# Editing a minibinder against a bacterial GAF domain protein

The target is a GAF domain-containing protein from unclassified Acidobacteriota, possibly just one domain of it: MNMTSMREEDKPWKTNLAQKSAQRREQVLHEVEEVIKKASSFEEALRQAVELLKKRFARYSAVTAYVADGEDLTVHISLERPVGPDRVWTGGGPLAAAAQGVNPTVVSDLTAAPAWAGLGLSTGSAMVAPVRTEAGLWAILEVWSDFRDAFTHLDVRLLSRVAQALAKKTPAA

The starting design is a helical minibinder of 78 residues: MSDEEIDGFINFVVQEMKRVLKAAKAGDPEALAAAEALYQETKDFYEAHKGDMVPPSQSVTRQMLEILERLIAKLRAQ

Structure prediction before any mutation:
Amino acid sequence: MNMTSMREEDKPWKTNLAQKSAQRREQVLHEVEEVIKKASSFEEALRQAVELLKKRFARYSAVTAYVADGEDLTVHISLERPVGPDRVWTGGGPLAAAAQGVNPTVVSDLTAAPAWAGLGLSTGSAMVAPVRTEAGLWAILEVWSDFRDAFTHLDVRLLSRVAQALAKKTPAA
Amino acid sequence: MSDEEIDGFINFVVQEMKRVLKAAKAGDPEALAAAEALYQETKDFYEAHKGDMVPPSQSVTRQMLEILERLIAKLRAQ
């Protein structure tokens, strides 16, 4: 096969790049699962997971965990995030969908999502995932990048799986 | 080049861009030369390794090049 005559999307190594990205994210997930398992509490597990995610990916410009407190979310830990409110209502605004559902939310271009400016996020991209059990919402994980389009479906899946691992560390688990 | 090594380079450029932008805001006479050097290093890395980058890494690197181009143009106009 003459590799130099193929179109970019037909080349075999594009598949290999996706596999390598998935493998790296699987390795990071296992690391996060281990720190969650060893943590002494849910709150410490949140801190450990946030710190590890921030450390492992340059595109994760800020990583934040909010803890649920009634109908509000309060910042538990935040690494390098633009200044925003310490307390956010779950009934409306940009975190409401994640707070009320089970699915992650991704915003590929924050300049096109002005509601997020109220949280101090006006440029770049963001993804969020709820930490939820049958007892309800326990936390929301938020990742912000100062670059647009910084997250693939693999990043969103990783965040969701980290949230699922954290759910197992809650008192209701 | 591995995804982890690409990520390390991206992190290096992000940190250097922050330093250069701060220097430019402070009126440092070396800011233009620093911005030009960082641009060239980032561009050379991108051209050499873009085939090893997943699409988000390519996009982020191009965005950094765009930011540096605008900064350089602004500093040259002063």

The starting site centres on two target loops. One presents F147, whose aromatic ring meets V14 from the binder's first helix and V60, Q63, M64 and I67 from its third. Binder Q63 also rests against target R148 and hydrogen-bonds to its backbone. The other loop presents R59, which forms a salt bridge with binder D7.

All structures and binding changes here are computed, not measured in the lab. Each mutant is built from and compared with the reference, the best design up to that point. Edited positions always belong to the binder.

## 1. Positions 7 and 10

The first mutant changes D to S at position 7 and I to Y at position 10. D7 pairs with target R59, while I10 has no stable partner. In silico, these edits should lower affinity, and the reference stays. The model cannot place the mutant reliably. Losing the charge pair may matter, as may the bulky tyrosine.

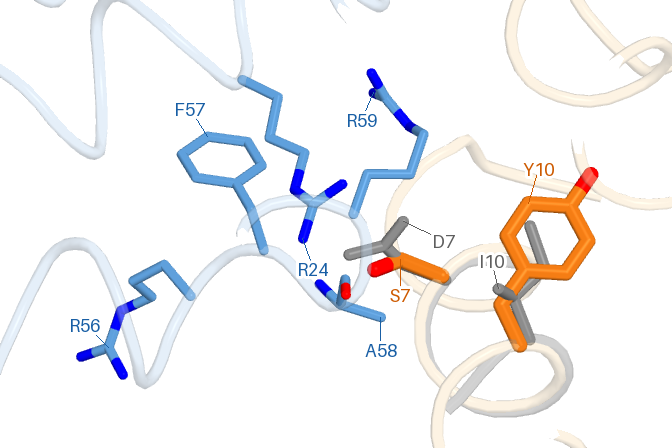
D to S at 7 and I to Y at 10, overlaid on the earlier pose near target F57, A58 and R59, with old side chains gray, new ones orange and target residues blue. Each close-up shows one of several predicted models, with close polar atoms joined by dashes; the description keeps to bonds found in a majority of the models.

## 2. Positions 60 and 63

Next come V to L at position 60 and Q to K at position 63. Both old residues lie against target F147, and Q63 also holds R148. The variant is dropped, as it is predicted to bind worse. No trustworthy pose emerges. Lysine would bring positive charge near the target's arginines, and leucine may fit the ring differently.

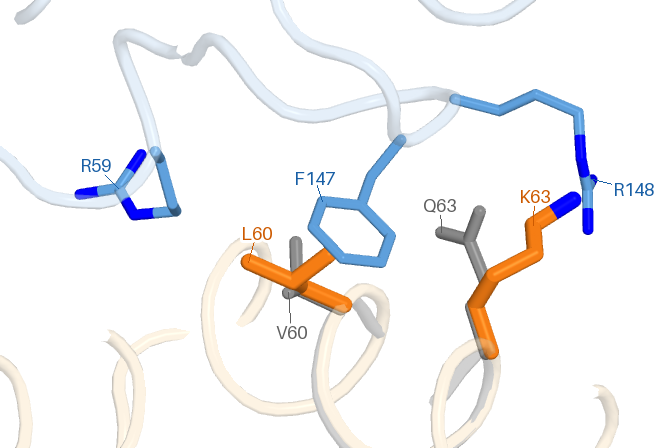
V to L at 60 and Q to K at 63, overlaid on the earlier pose by target R59, F147 and R148.

## 3. Positions 4, 11 and 60

This mutant combines E to I at position 4, N to L at position 11 and V to W at position 60. E4 has no regular contact, N11 grazes target A58, and V60 meets target F147. By prediction, the edits make the binder bind worse, so none is kept. Its placement is uncertain. Tryptophan may be too large for valine's spot.

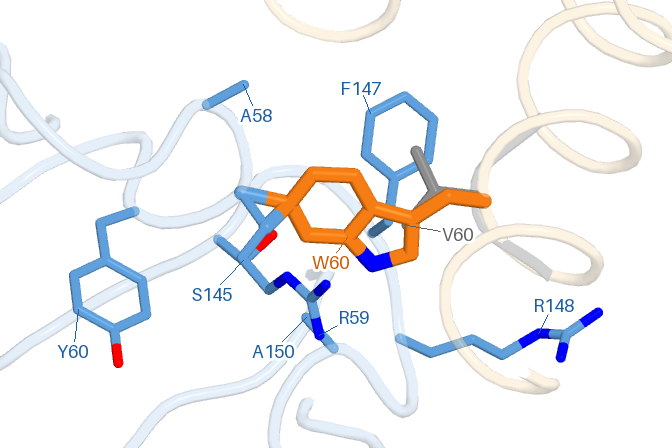
V to W at 60, with target R59, F147 and R148.

## 4. Positions 60 and 63

The edits are V to H at position 60 and Q to V at position 63, both replacing neighbours of target F147. The modelled complex seems more loosely bound, with no dependable pose, and the reference holds. Histidine makes a greasy contact more polar, and valine's side chain cannot supply glutamine's hydrogen bond. Either could be responsible.

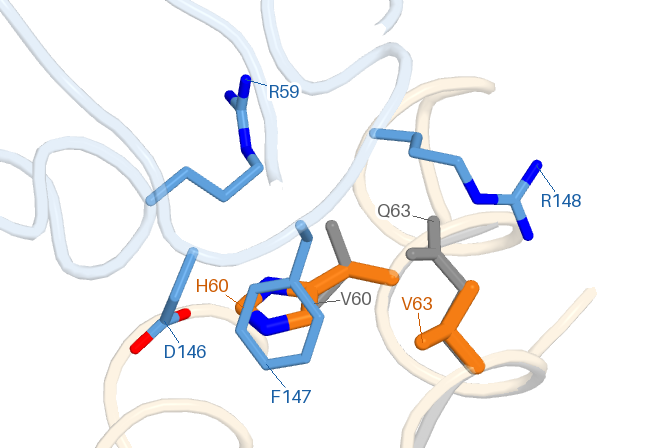
V to H at 60 and Q to V at 63, overlaid on the earlier pose by target F147 and R148.

## 5. Positions 18, 57 and 60

Here we have K to H at position 18, S to Y at position 57 and V to G at position 60. Of the old residues, only V60 has a consistent partner, target F147. The predicted effect is weaker binding, and the edits are discarded. The pose is unresolved, but glycine offers the ring no side chain and tends to destabilize helices.

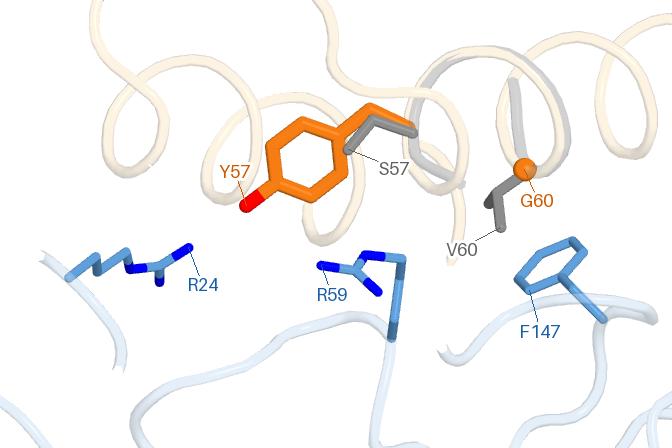
V to G at 60 and S to Y at 57, overlaid on the earlier pose near target R24, R59 and F147.

## 6. Positions 60 and 64

V to T at position 60 and M to Y at position 64 replace two hydrophobic contacts with target F147. Binding is expected to weaken, so the reference is unchanged. The model settles on no clear arrangement. Threonine keeps valine's shape but adds a hydroxyl, and tyrosine may adapt less well than flexible methionine.

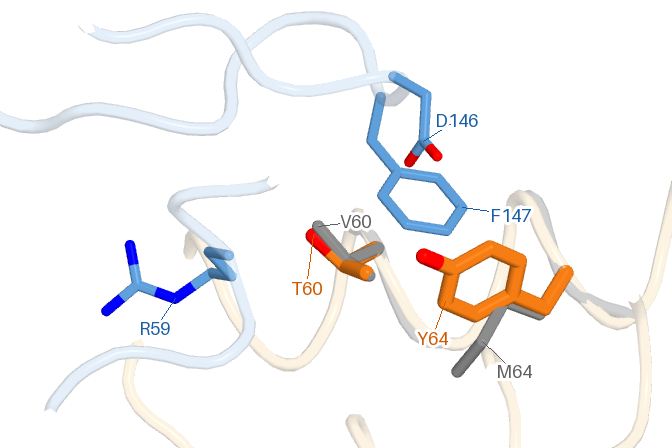
V to T at 60 and M to Y at 64, overlaid on the earlier pose around target F147.

## 7. Positions 10 and 60

I to V at position 10 accompanies V to W at position 60. I10 makes no lasting contact, and V60 sits against target F147. In silico, the pair should lower affinity, and it is set aside. Again there is no reliable pose. Tryptophan is shared with mutant 3, which points toward crowding without isolating it.

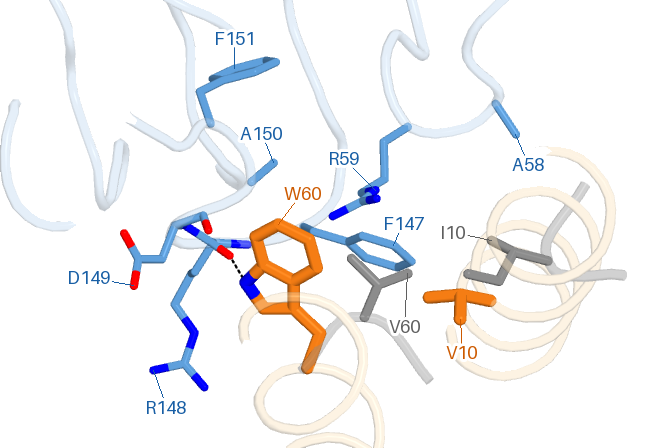
V to W at 60 and I to V at 10, with target A58, R59 and F147.

## 8. Positions 8 and 56

This mutant changes G to D at position 8 and P to Q at position 56. G8 has no stable partner, and P56 only brushes target D149. The variant is a keeper, predicted to bind better, and becomes the reference.

Q56 lies against target A150 and T152, while D8 has no steady contact. The pose shifts, bringing binder E4 onto target R24, and binder M17 and I67 onto target W116. Glutamine's reach may help, as may removing a glycine from a helix.

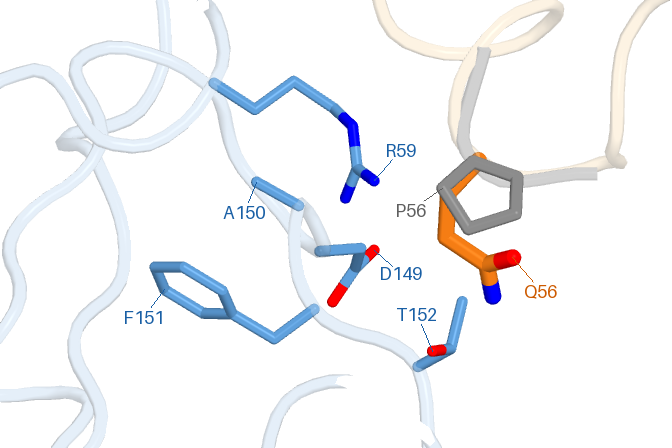
P to Q at 56, with target D149, A150 and T152.

## 9. Positions 63 and 66

The edits are Q to E at position 63 and E to L at position 66. Q63 touches target F147 and bonds to the R148 backbone, and E66 rests on target L121. The computed verdict is much worse binding, so neither is kept. No convincing pose remains. Glutamate matches glutamine's size but lacks its hydrogen-bond donor, which could matter, though L66 may contribute.

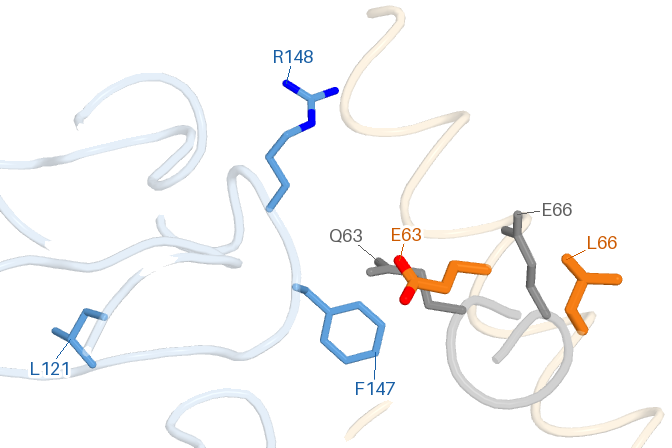
Q to E at 63 and E to L at 66, with target L121, F147 and R148.

## 10. Positions 60 and 63

Now come V to D at position 60 and Q to W at position 63. V60 contacts target R59 and F147, and Q63 contacts target F147 and R148. The predicted complex seems far more loosely bound, and the reference stands. With the placement uncertain, one can only suspect that a charge beside the ring is costly, or that tryptophan crowds it.

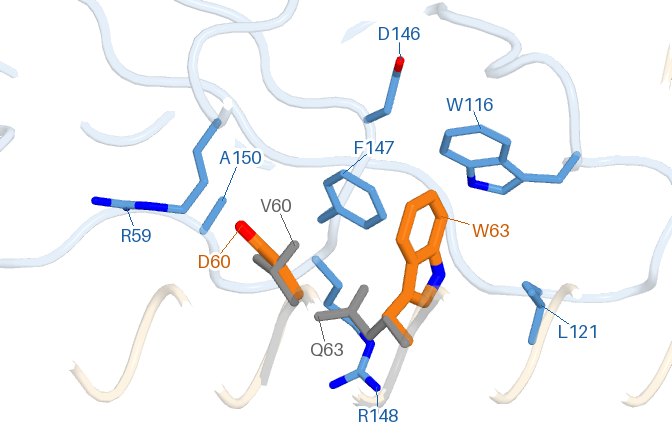
V to D at 60 and Q to W at 63, overlaid on the earlier pose by target R59, F147 and R148.

## 11. Positions 21 and 59

L to H at position 21 comes with S to T at position 59. L21 skims target A115 and W116, and S59 skims target R148. Predicted binding is about as strong as before, so the reference is retained. In a different pose, T59 meets target D149 and H21 has no regular partner. The old contacts may have been too marginal to matter.

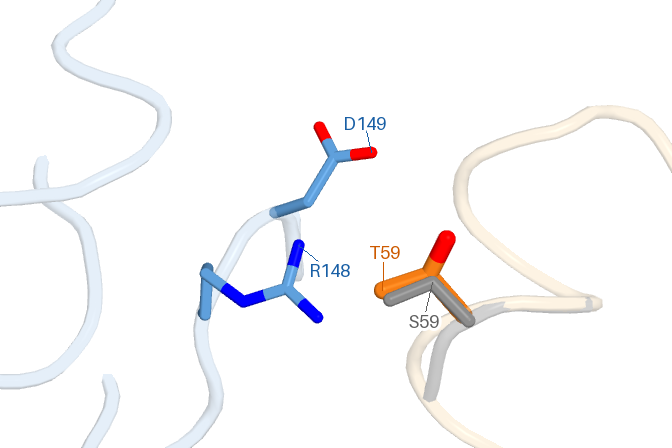
S to T at 59, with the old binder overlaid on the new pose by target R148 and D149.

## 12. Positions 14 and 74

This mutant has V to I at position 14 and K to T at position 74. V14 touches target F147, and K74 just reaches target L119. The pair is expected to weaken binding, and the edits are not carried forward.

I14 keeps target F147 and adds A58, while T74 has no steady contact. As the pose shifts, binder D3 loses salt bridges to target R24 and R25, and binder D7 leaves R24. Those losses may outweigh the extra packing.

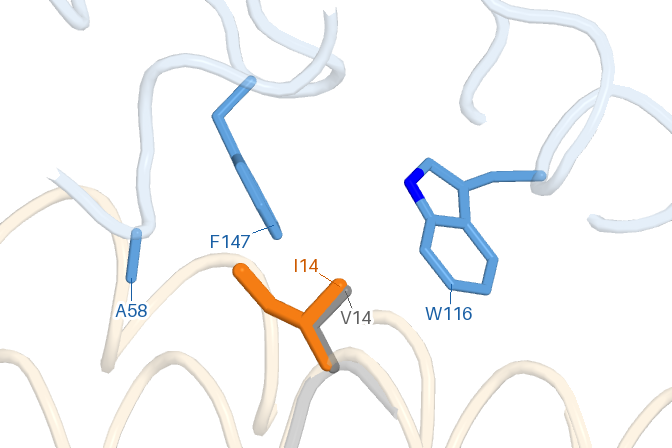
V to I at 14, with target A58, W116 and F147.

## 13. Positions 4 and 45

The edits are E to P at position 4 and F to Y at position 45. E4 rests on target R24, and F45 has no consistent contact. In silico, they should raise affinity greatly, making this the new reference.

P4 has no stable partner and Y45 merely grazes target L17, so their own contacts do not explain the gain. In the shifted pose, binder E5 meets target K20 and pairs with R24, and binder D7 pairs with target R25. Binder D3 loses its bridges to both arginines, and D7 its packing on R24. Proline, which suits a helix's first turn, may help position these acids.

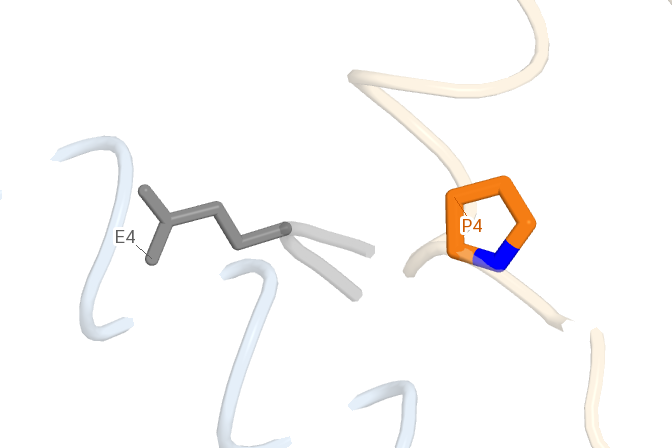
E to P at 4, with the old binder overlaid on the new pose and no target residue close enough to draw.

## 14. Positions 7 and 14

D to S at position 7 is paired with V to I at position 14. D7 now bridges target R25 and R59 and touches F57, while V14 lies against target A58 and F147. This variant is dropped, with far worse predicted binding. The binder adopts another pose, where neither new residue holds a contact. Removing the acid between the arginines plausibly hurts, though I14 also featured in mutant 12.

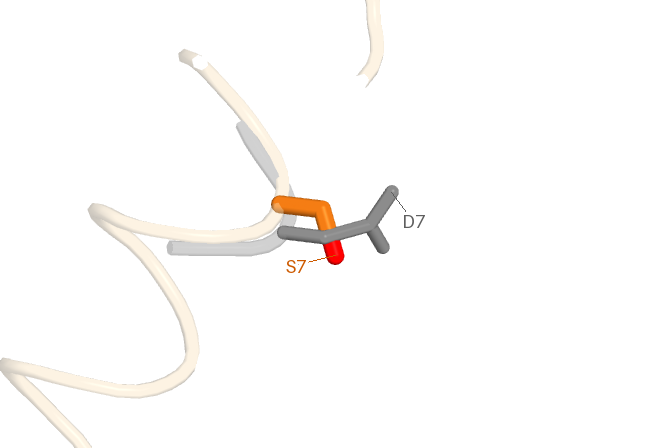
D to S at 7, with the old binder overlaid on the new pose and no target residue within drawing range.

## 15. Positions 7, 11 and 12

This mutant combines D to S at position 7, N to D at position 11 and F to D at position 12. D7 bridges target R25 and R59, N11 bonds to the backbone of target R56 and A58, and F12 has no steady partner. By prediction, the edits make the binder bind better, and all three enter the reference.

D11 takes over the bridges to target R25 and R59 and touches F57. S7 hydrogen-bonds to the same arginines, and D12 pairs with target R24. The shifted pose puts binder D3, P4 and D8 against target H153, L154 and S21 respectively. Binder E5 leaves target K20, and both E5 and D8 lose bridges to R24. Unlike in mutants 1 and 14, serine arrives with a replacement acid one turn along, which probably makes it acceptable.

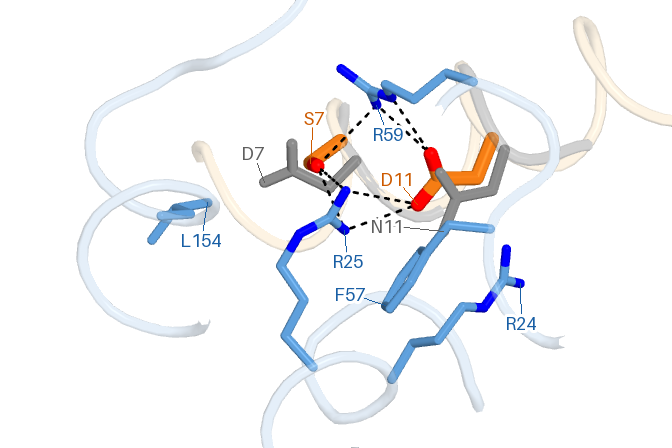
N to D at 11 and D to S at 7, with the old binder overlaid on the new pose by target R24, R25, F57 and R59.

## 16. Positions 1, 8 and 10

The edits are M to F at position 1, D to M at position 8 and I to T at position 10. M1 has no regular contact, and I10 lies on target R59. D8 bonds to the backbone of target S21, A22 and R24 and pairs with R25. The modelled complex seems much more loosely bound, so the reference stays.

M8 rests on target R24 and F57, T10 hardly reaches R59, and F1 finds no partner. Binder D11 gains bonds to the target backbone as the pose shifts, but binder D3 and S7 lose contacts. Methionine cannot reproduce aspartate's polar network, probably the main cost.

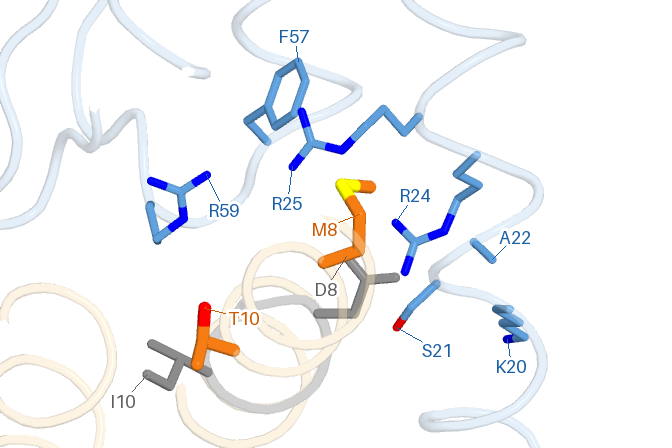
D to M at 8 and I to T at 10, with target S21, R24, R25, F57 and R59.

## 17. Positions 11, 60 and 64

Here D to K at position 11 joins V to I at position 60 and M to R at position 64. D11 bridges target R25 and R59, while V60 and M64 touch target F147. The predicted effect is far weaker binding, and nothing is kept. There is no credible pose. Lysine would face repulsion from the arginines, and R64 would put charge on a hydrophobic contact.

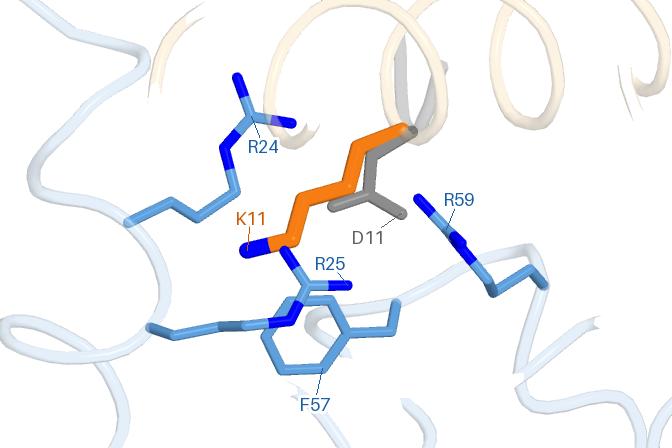
D to K at 11, overlaid on the earlier pose by target R24, R25, F57 and R59.

## 18. Positions 5 and 45

E to S at position 5 comes with Y to I at position 45. E5 touches target S21, and Y45 brushes target L17. These edits are expected to weaken binding, so the reference remains.

S5 hydrogen-bonds to target R24, and I45 grazes target K14 and L17. The shifted pose adds contacts, including a bridge from binder D8 to target R59. However, binder D3 and P4 leave target H153 and L154, and binder S7 loses its bond to target R25. The helix tip may be less well seated.

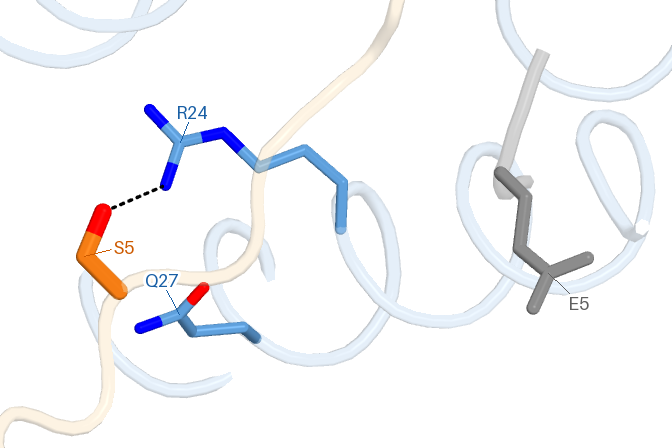
E to S at 5, with the old binder overlaid on the new pose by target R24 and Q27.

## What this target wants

The best design overall is mutant 15: MSDPEISDFIDDVVQEMKRVLKAAKAGDPEALAAAEALYQETKDYYEAHKGDMVPQSQSVTRQMLEILERLIAKLRAQ

It carries the edits of mutants 8, 13 and 15: P4, S7, D8, D11, D12, Y45 and Q56. It is predicted to bind far better than the start, with a confidently modelled interface.

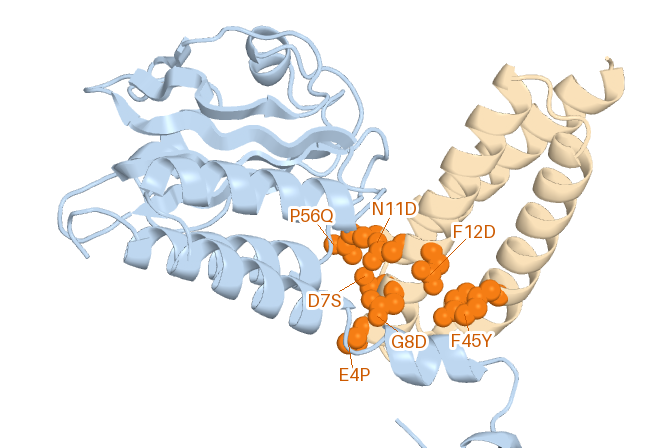
The whole final complex, with the target pale blue, the binder pale orange and side chains that differ from the start as orange spheres.

The predictions favor an acidic first helix facing target R24, R25 and R59. Binder D8 pairs with R25 and grips the target backbone, D11 bridges R25 and R59, and D12 pairs with R24. Serine suits position 7 when these acids accompany it. Nearby, binder D3 and P4 rest on target H153 and L154.

They also favor hydrophobic side chains around target F147, supplied by binder V14, M17, V60, M64 and I67. Binder Q63 adds a hydrogen bond to the target's R148 backbone, and polar Q56 and S59 meet target D149.

Every mutant that alters position 60, 63 or 64 lacks a reliable pose, although none tests such an edit alone. The predictions therefore favor leaving that patch intact, and avoiding isoleucine at 14, a greasy residue at 8, a positive charge at 11, or removal of the acid at 7 without a replacement.